# Reading a Tyrosine-Centred Patch: An Antibody Against YqfC

Among the residues this antibody covers on the sporulation protein YqfC, from a Clostridia bacterium, only one is aromatic: a tyrosine, set among leucines, isoleucines and acidic side chains. Structures and outcomes here are computed, not measured, and either may be mistaken.

Target, YqfC: MAKKKSRVAQKTRQLQEQVVDLLEMPQDVLLDLPKLTMTGRQKLLLENHRGIIEYGLTRVRVKTTAGQLTILGEELLLKNLKPGEMLVEGKISSVTIED

Starting antibody, heavy and light variable domains: VH: EVQLQQSGPELVKPGASVKMSCKASGYIFTLYALHWVKQKPGQGLEWIGYIIPSSGKTKYNEKFKGKATLTSDKSSSTAYMELSSLTSEDSAVYYCARDSNLDYWGQGTLVTVSA VL: DIVMTQSPATLSVTPGDRVSLSCRASQSIGSLLHWYRQKSHESPRLLIKYATESLSGIPSRFSGSGSGSDFTLSINSVEPEDVGVYYCQNPLTAPWTFGSGTKLEIK

In silico complex, binder last:
């Protein structure tokens, strides 16, 4: 009786900790959502994107699970290209997401 | 329909300068950079530089710094390239092309430098 | 500078042949690779953007593949109008370098 109840209590606490850990995960990792991190108006790190739609000096457009991300600006250049990750550098004038 | 209409051929003497034009239509001129590309007869393509019409900002291939000067006029949707101190090595067709993916090209301007 | 290396320099083929044109970048450029064709006495024309995306109006016999530093343009059944010089290009950063080209000709 006591030993069996103690094991159930341990499993319940482990499950509660797993749920808390999952809920504390950054939402972009859990749902494959795009994560945008801007440093001023000159750098934008984009994670979890689904591919480039358009890349030029005045526009960068990217597929994401949240819609099309459009970055407008001047002298926009892509750096640190990895699967699903890019760093946009330049003079950024706007960032929009459209369906 | 997007079009880039370039100025006609130029026959010039060594040491002179030439200025050619690229008139854009069918799109919003200030939304796209314009690039310039050189092609000597029977040879490959060589990037010269770009201009961003909205700001007038330019960037040049190091090989063409001091040789080429890029400008634009937003009111006429026209980009210009001036080549200075011409030599026989500057004899080529010069193209303008839209955006970094060069999706639309002008018909080219033939420059012939002849003594 | 990113060096774009194309091979072969010349392809001599018979109509109906399947051909592949190679382009290699000196460093990874991801999927950022464009292919152009230049017919005699014409300006270049964009065929494939972002390594694999065909432009509207380009015959379906043209396809692009590759990523990173190695890229291929394929023509699955060459037609006489496909004669010309094919260039690949780095659109990632300046200088926007081109390969030296592959000349496609009919025997």
């Amino acid at each position: 009786m006591a030993k069996k109840k103690s094991r159930v209590a341990q499993k319940t606490r482990q499950l509660q900790e797993q749920v808390v850990d999952l809920l504390e995960m950054p939402q972009d990792v859990l749902l494959d959502l795009p994560k945008l991190t801007m440093t001023g108006r000159q750098k934008l790190l984009l994670e979890n994107h689904r591919g480039i739609i358009e890349y030029g000096l005045t526009r960068v457009r990217v597929k994401t699970t949240a819609g099309q991300l459009t970055i407008l600006g001047e002298e926009l250049l892509l750096k640190n290209l990895k699967p699903g990750e890019m760093l946009v550098e330049g003079k950024i004038s706007s960032v929009t997401i459209e369906d | 329909e997007v079009q880039l209409q370039q100025s006609g051929p130029e026959l010039v003497k060594p040491g002179a300068s030439v200025k050619m034009s690229c008139k854009a239509s069918g799109y919003i001129f200030t939304l796209y950079a314009l690039h310039w590309v050189k092609q000597k007869p029977g040879q490959g393509l060589e990037w010269i530089g770009y201009i961003i019409p909205s700001s007038g900002k330019t960037k040049y291939n190091e090989k063409f710094k001091g040789k080429a000067t890029l400008t634009s006029d937003k009111s006429s949707s026209t980009a210009y390239m001036e080549l200075s101190s011409l030599t026989s090595e500057d004899s080529a067709v010069y193209y303008c092309a839209r955006d970094s993916n060069l999706d639309y090209w002008g018909q080219g301007t033939l420059v012939t430098v002849s003594a | 500078d990113i060096v774009m290396t194309q091979s072969p320099a010349t392809l001599s083929v018979t109509p109906g042949d399947r051909v592949s044109l190679s382009c290699r970048a000196s460093q990874s450029i991801g999927s950022l690779l464009h292919w152009y064709r230049q017919k005699s006495h014409e300006s270049p024309r964009l065929l494939i953007k972002y390594a694999t995306e065909s432009l509207s109006g380009i015959p379906s016999r043209f396809s692009g593949s590759g990523s990173g530093s190695d890229f291929t343009l394929s023509i699955n059944s060459v037609e006489p109008e496909d004669v010309g010089v094919y260039y690949c290009q780095n659109p990632l950063t300046a200088p926007w370098t081109f390969g030296s080209g592959t000349k496609l000709e009919i025997k």

Residues are numbered sequentially along each chain.

## The patch and the starting contacts

The tyrosine is Y55. Beside it run I52, I53 and E54, then a loop of G56, L57 and T58 leading to the patch's one basic residue, R59. L78 and L81 add greasy surface, while E74 and E75 form an acidic edge.

In the starting model, light-chain Y50 and L32 lay against Y55, and light-chain L92 gave it a backbone hydrogen bond. Heavy-chain A33 and Y50 and light-chain W96 covered L57. Heavy-chain S54 and S55 hydrogen-bonded to E74. Heavy-chain D99 formed a salt bridge with R59 but sat close to E54, a like charge.

## Heavy-chain loops over E75 and L57

The first candidate carried heavy-chain K57T/S100G. K57 had packed on E75, and S100 had lightly touched Y55, G56 and L57. Predicted affinity increased, and both mutations entered the template. T57 still packed on E75. Nearby, the D99 side chain now hydrogen-bonded to the L57 backbone, packed on G56 and L57, and no longer crowded E54. Relief of that like-charge contact may have helped, though the two mutations cannot be separated.

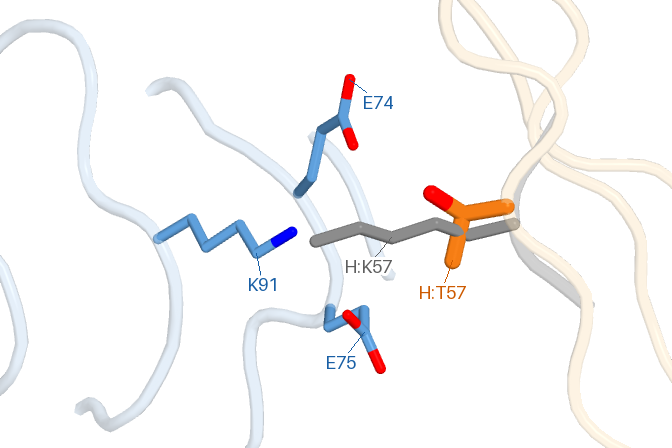
Heavy-chain K57T near target E74, E75 and K91, with the old side chain gray, the new one orange and target residues blue. In every panel, a dashed line is a polar contact in that particular model; some don't hold up in repeat predictions, and the text doesn't count them.

Next came heavy-chain D99L with light-chain W96M. D99 held the L57 contacts just described, and W96 packed on L57 from the other chain. The pair was predicted to be severely damaging, so the template stood. No dependable pose emerged. Leucine's side chain cannot hydrogen-bond to the L57 backbone, a plausible part of the loss, but W96M may have contributed.

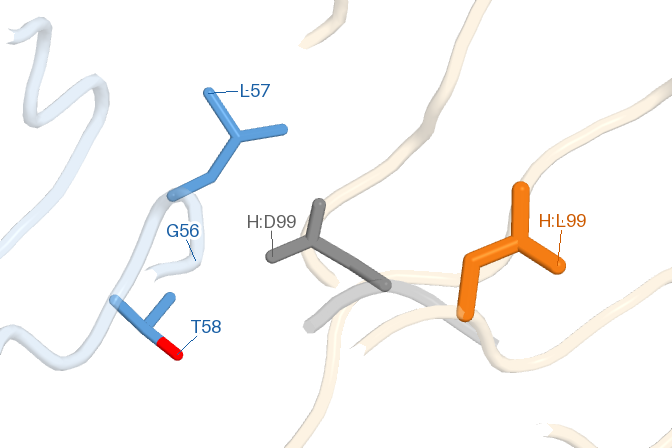
Heavy-chain D99L laid onto the earlier pose, near target G56, L57 and T58.

Another candidate joined heavy-chain D99S to light-chain T93W, replacing the same aspartate and a threonine that only grazed L77 and L78. Predicted affinity decreased greatly, and the template was kept. The model could not place either new residue reliably. Serine is polar but smaller and uncharged, so it may not have stood in for aspartate; the much larger tryptophan is an equally open suspect.

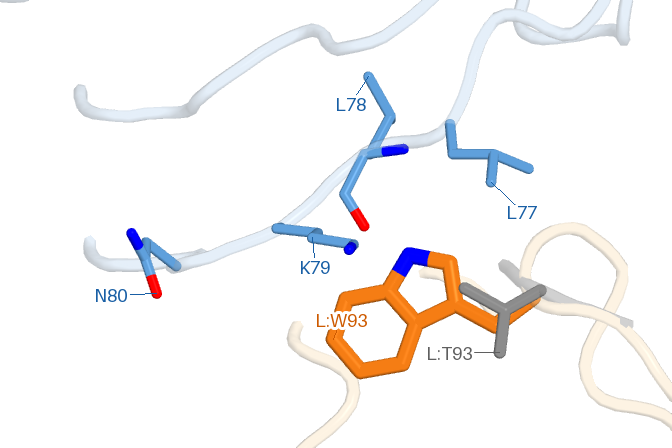
Light-chain T93W laid onto the earlier pose, near target L77, L78, K79 and N80.

## The light-chain face around Y55

Four mutations then arrived together: heavy-chain S54E/S55T and light-chain Y50R/L92G. Both serines hydrogen-bonded to E74. Light-chain Y50 packed on I52 and E54, and its side chain hydrogen-bonded to the Y55 backbone; L92 gave Y55 a backbone hydrogen bond and packed on L78 and L81. The set was predicted to be highly harmful and was dropped, with no trustworthy pose. One likely contributor was S54E, which would put a negative charge beside E74.

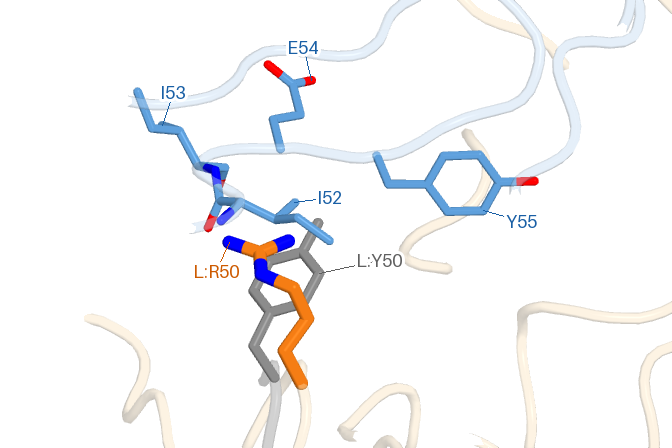
Light-chain Y50R laid onto the earlier pose, near target I52, I53, E54 and Y55.

The following candidate combined heavy-chain L31G/S55F with light-chain G30L/Y50S. L31 made a backbone hydrogen bond to T58, S55 bonded to E74, G30 brushed L81, and Y50 held its place beside Y55. This too was predicted to be strongly damaging, leaving the template unchanged and the new contacts unresolved. Serine at light-chain position 50 lacks tyrosine's aromatic surface, which may explain some of the loss, though not provably.

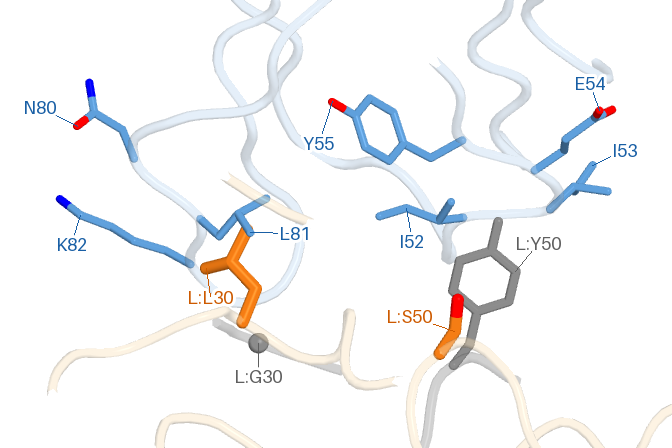
Light-chain Y50S/G30L laid onto the earlier pose, near target residues including I52, E54, Y55 and L81.

Heavy-chain D99I was next tested with light-chain L32A/Y50N/E53I. D99 and Y50 had the roles already described; L32 packed on I52, L78 and L81, and E53 only skimmed I52. A large drop in affinity was predicted, and none of the four was carried forward. The pose was again unreliable. Alanine offers less greasy surface than leucine to L78 and L81, one possible cause among several.

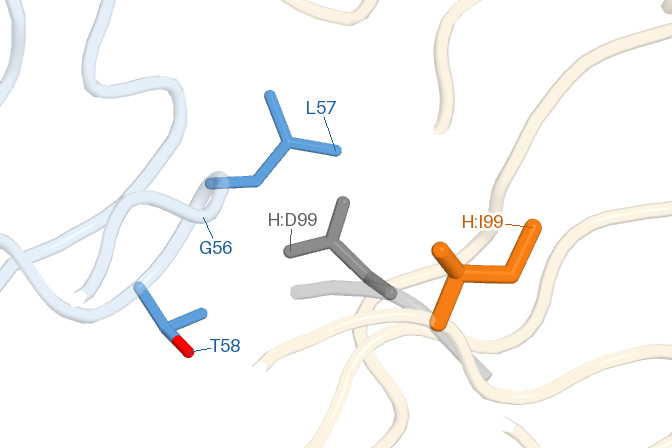
Heavy-chain D99I laid onto the earlier pose, near target G56, L57 and T58.

Heavy-chain T57Y/G100S was then paired with light-chain P91A/W96K. T57 packed on E75, G100 lightly met Y55 and G56, P91 grazed Y55, and W96 covered L57. The combination was predicted to be very harmful, and the template held. With no confident model, its contacts cannot assign blame; the added bulk of tyrosine at position 57 may have fitted poorly.

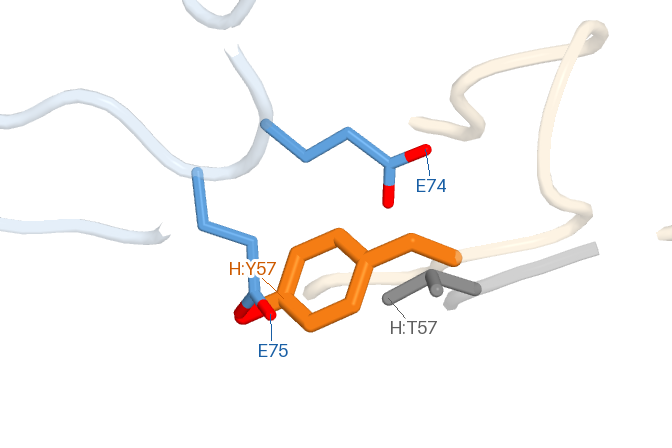
Heavy-chain T57Y laid onto the earlier pose, near target E74 and E75.

Light-chain S31I/P91A followed. S31 had no steady target contact, and P91 only grazed Y55. This pair was predicted to be advantageous and became part of the template. I31 still touched nothing steadily, and A91 kept the light contact with Y55. Around them, light-chain L32 gained packing on Y55 but lost I52, while L92 lost L78. These mixed changes do not clearly explain the gain.

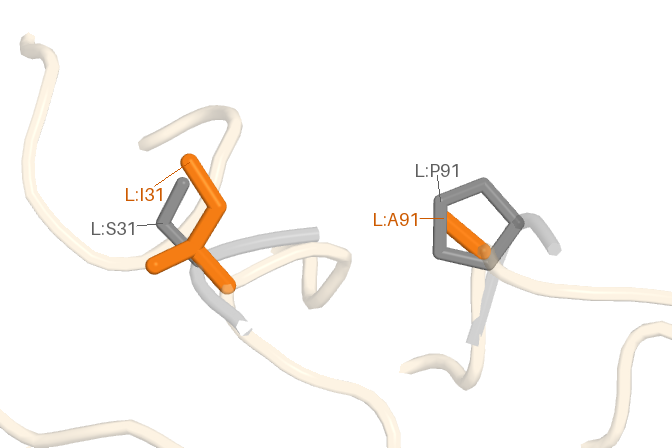
Light-chain P91A/S31I, with no target residue close enough to be drawn.

From there, heavy-chain L31I was combined with light-chain A91L/L92K/P95M. L31 and L92 supplied backbone hydrogen bonds to T58 and Y55 respectively; A91 touched Y55 lightly, and P95 had no steady contact. The result was predicted to be profoundly damaging, and the template did not change. No new contact could be trusted. Leucine at position 91 is larger than alanine and may have crowded Y55, but the other mutations remain possible causes.

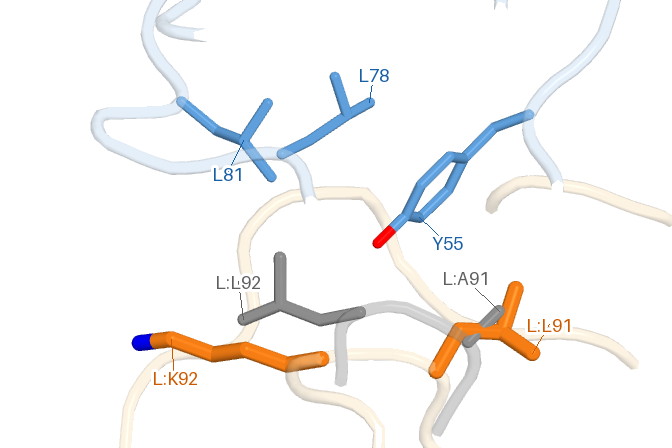
Light-chain L92K/A91L laid onto the earlier pose, near target Y55, L78 and L81.

## The R59 side and its surroundings

A further candidate held heavy-chain I28T/L31S and light-chain L55M/W96K. I28 and L55 lacked steady contacts, L31 made its backbone hydrogen bond to T58, and W96 packed on L57. Predicted affinity increased, and all four mutations joined the template. S31 preserved the bond to T58, whereas K96 lost the tryptophan's contact. Elsewhere, heavy-chain Y32 gained a hydrogen bond to R59, and the light-chain K49 side chain gained one to the I53 backbone. These polar contacts may have outweighed the lost packing.

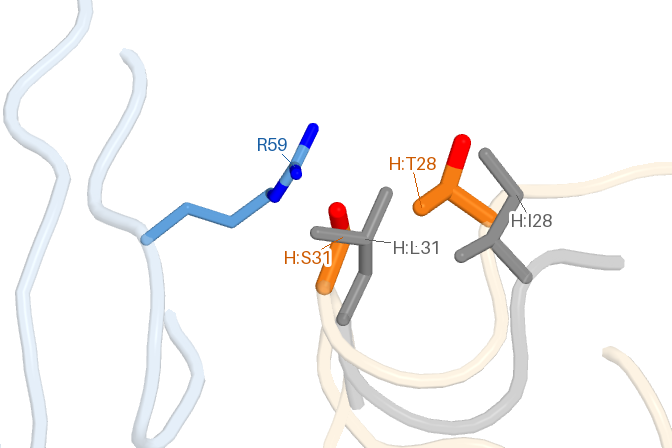
Heavy-chain L31S/I28T near target R59.

Heavy-chain Y32W/I52Y/S55Q/D99G altered four contacting positions at once. Y32 packed on and hydrogen-bonded to R59, I52 packed on E74, S55 bonded to E74, and D99 held L57. The group was predicted to be extremely harmful and was rejected, its pose uncertain. Glycine has no side chain to replace aspartate's bond, a reasonable partial explanation.

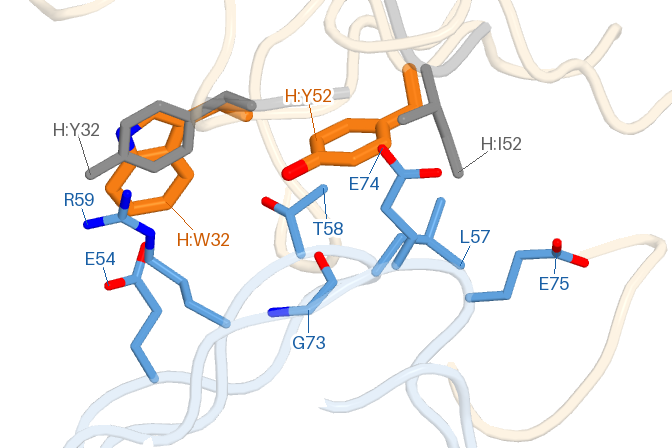
Heavy-chain I52Y/Y32W laid onto the earlier pose, near target residues including L57, R59, E74 and E75.

## Fine chemistry at L57 and Y55

Heavy-chain D99E was joined to light-chain Y50H, a gentler change at two familiar positions. D99 held G56 and L57; Y50 packed on I52, E54 and Y55 and bonded to the Y55 backbone. Predicted affinity decreased, though less drastically than in the earlier failures, and the template stayed. E99 reproduced the aspartate's contacts. H50 instead packed on I52 and hydrogen-bonded to its backbone, losing E54 and Y55. That points towards the lost tyrosine contacts, without proving it.

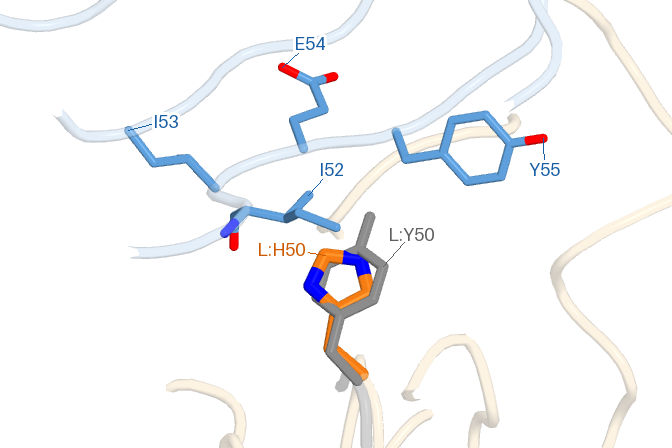
Light-chain Y50H near target I52, I53, E54 and Y55.

Heavy-chain A33K with light-chain E53D came next. A33 packed on L57, while E53 merely skimmed I52. The pair was predicted to be gravely damaging, and the template was retained. Its pose could not be relied on. A long, charged lysine suits greasy L57 poorly, a likelier problem than the conservative E53D, though they were not tested apart.

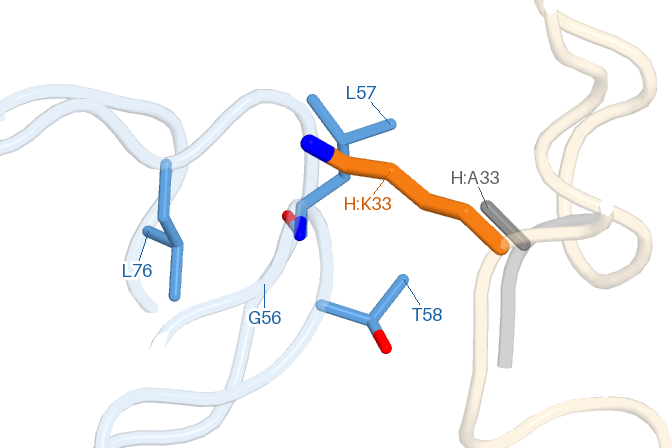
Heavy-chain A33K laid onto the earlier pose, near target G56, L57, T58 and L76.

Heavy-chain S55Y/D99W replaced the serine bonded to E74 and the aspartate bonded to the L57 backbone. A steep fall in affinity was predicted, and neither mutation was kept. The new contacts were indeterminate. Both replacements are far bulkier, so crowding is a fair inference.

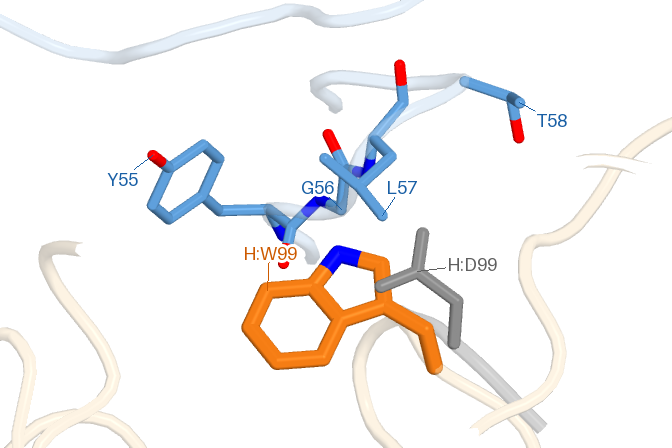
Heavy-chain D99W laid onto the earlier pose, near target Y55, G56, L57 and T58.

## Beside E54, and back to the centre

Heavy-chain N101D was combined with light-chain L92M. The N101 side chain hydrogen-bonded to the I53 backbone and packed on E54; L92 held Y55 through its backbone. The pair was predicted to be severely harmful, so the template remained. M92 kept its backbone bond, and heavy-chain I52 gained packing on T58, but D101 lost both N101 contacts, leaving a backbone-to-backbone bond with Y55. Repulsion between the new acid and E54 may be responsible.

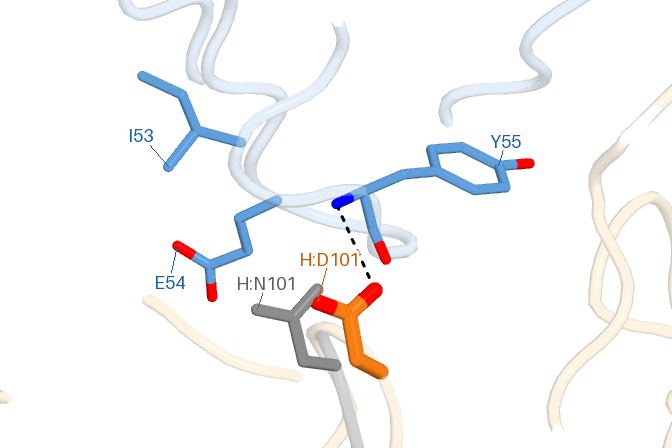
Heavy-chain N101D near target I53, E54 and Y55.

Heavy-chain S31P/Y32F/S55T accompanied light-chain Y50N. These positions served T58, R59, E74 and Y55 respectively, through the contacts already described. The set was predicted to be heavily damaging and was not adopted; its pose was unclear. Phenylalanine lacks the hydroxyl with which tyrosine could hydrogen-bond to R59, one possible factor.

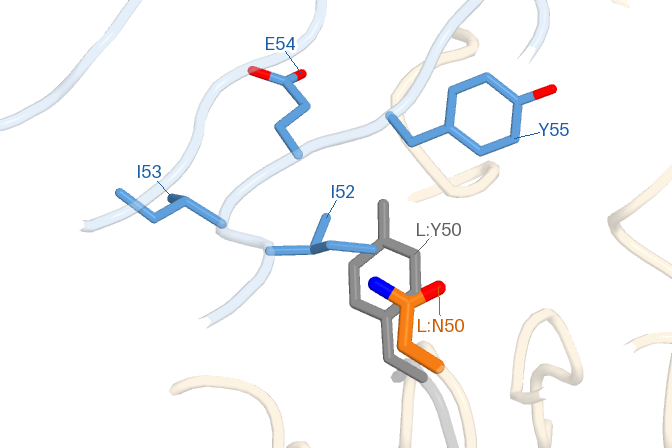
Light-chain Y50N laid onto the earlier pose, near target I52, I53, E54 and Y55.

Heavy-chain A33S/D99I touched two neighbours of L57: A33 packed on it, and D99 bonded to its backbone. Predicted affinity decreased sharply, and the template was unchanged. No firm contacts could be read. Isoleucine cannot replace aspartate's side-chain hydrogen bond, though A33S may also have mattered.

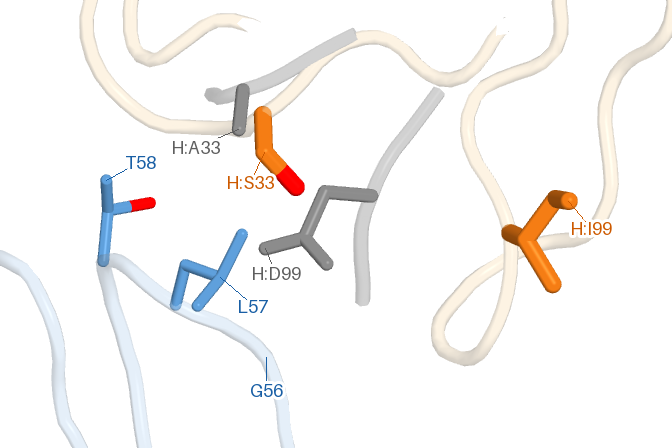
Heavy-chain D99I/A33S laid onto the earlier pose, near target G56, L57 and T58.

## The assembled interface

The best design overall was therefore the template with heavy-chain I28T/L31S/K57T/S100G and light-chain S31I/L55M/P91A/W96K. It was predicted to bind far better than the starting antibody.

Final antibody: VH: EVQLQQSGPELVKPGASVKMSCKASGYTFTSYALHWVKQKPGQGLEWIGYIIPSSGTTKYNEKFKGKATLTSDKSSSTAYMELSSLTSEDSAVYYCARDGNLDYWGQGTLVTVSA VL: DIVMTQSPATLSVTPGDRVSLSCRASQSIGILLHWYRQKSHESPRLLIKYATESMSGIPSRFSGSGSGSDFTLSINSVEPEDVGVYYCQNALTAPKTFGSGTKLEIK

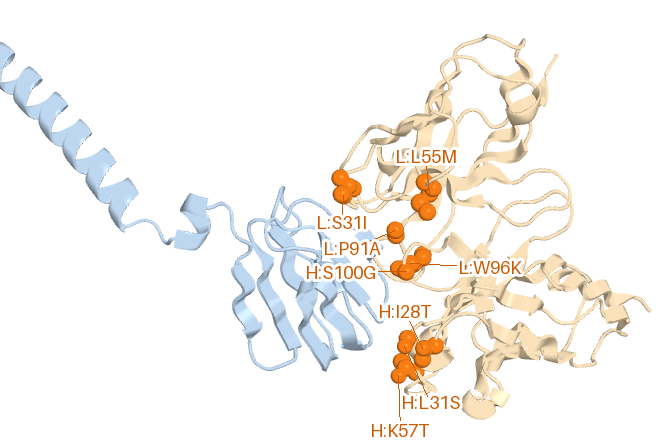
The whole final complex, with the target pale blue, the binder pale orange and side chains that differ from the start shown as orange spheres.

## What this surface asks of a binder

The predictions favor an aspartate at heavy-chain position 99, where its side chain can reach the L57 backbone. Every replacement tried there lost ground, always in company; glutamate kept the contacts, so its penalty may belong to its partner. Light-chain position 50 favors tyrosine, which joins aromatic packing to a hydrogen bond at Y55. Its replacements also fared worse, though never alone.

Around these two, the predictions favor small serines at heavy-chain positions 54 and 55 facing E74, a small alanine at 33 against L57, tyrosine at 32 for R59, and asparagine at 101 beside E54. Light-chain L32 supplies greasy contact for Y55, L78 and L81. The evidence for each comes from combined mutations and is suggestive only.

Other places look more forgiving. Threonine served at heavy-chain position 57 without lysine's charge, serine at 31 kept a bond made by the backbone, and light-chain W96 proved replaceable in a favorable combination. What the predictions advise against is extra acid near E54 or E74, bulk or charge pressed against L57, and the loss of polar side chains that reach the target's backbone.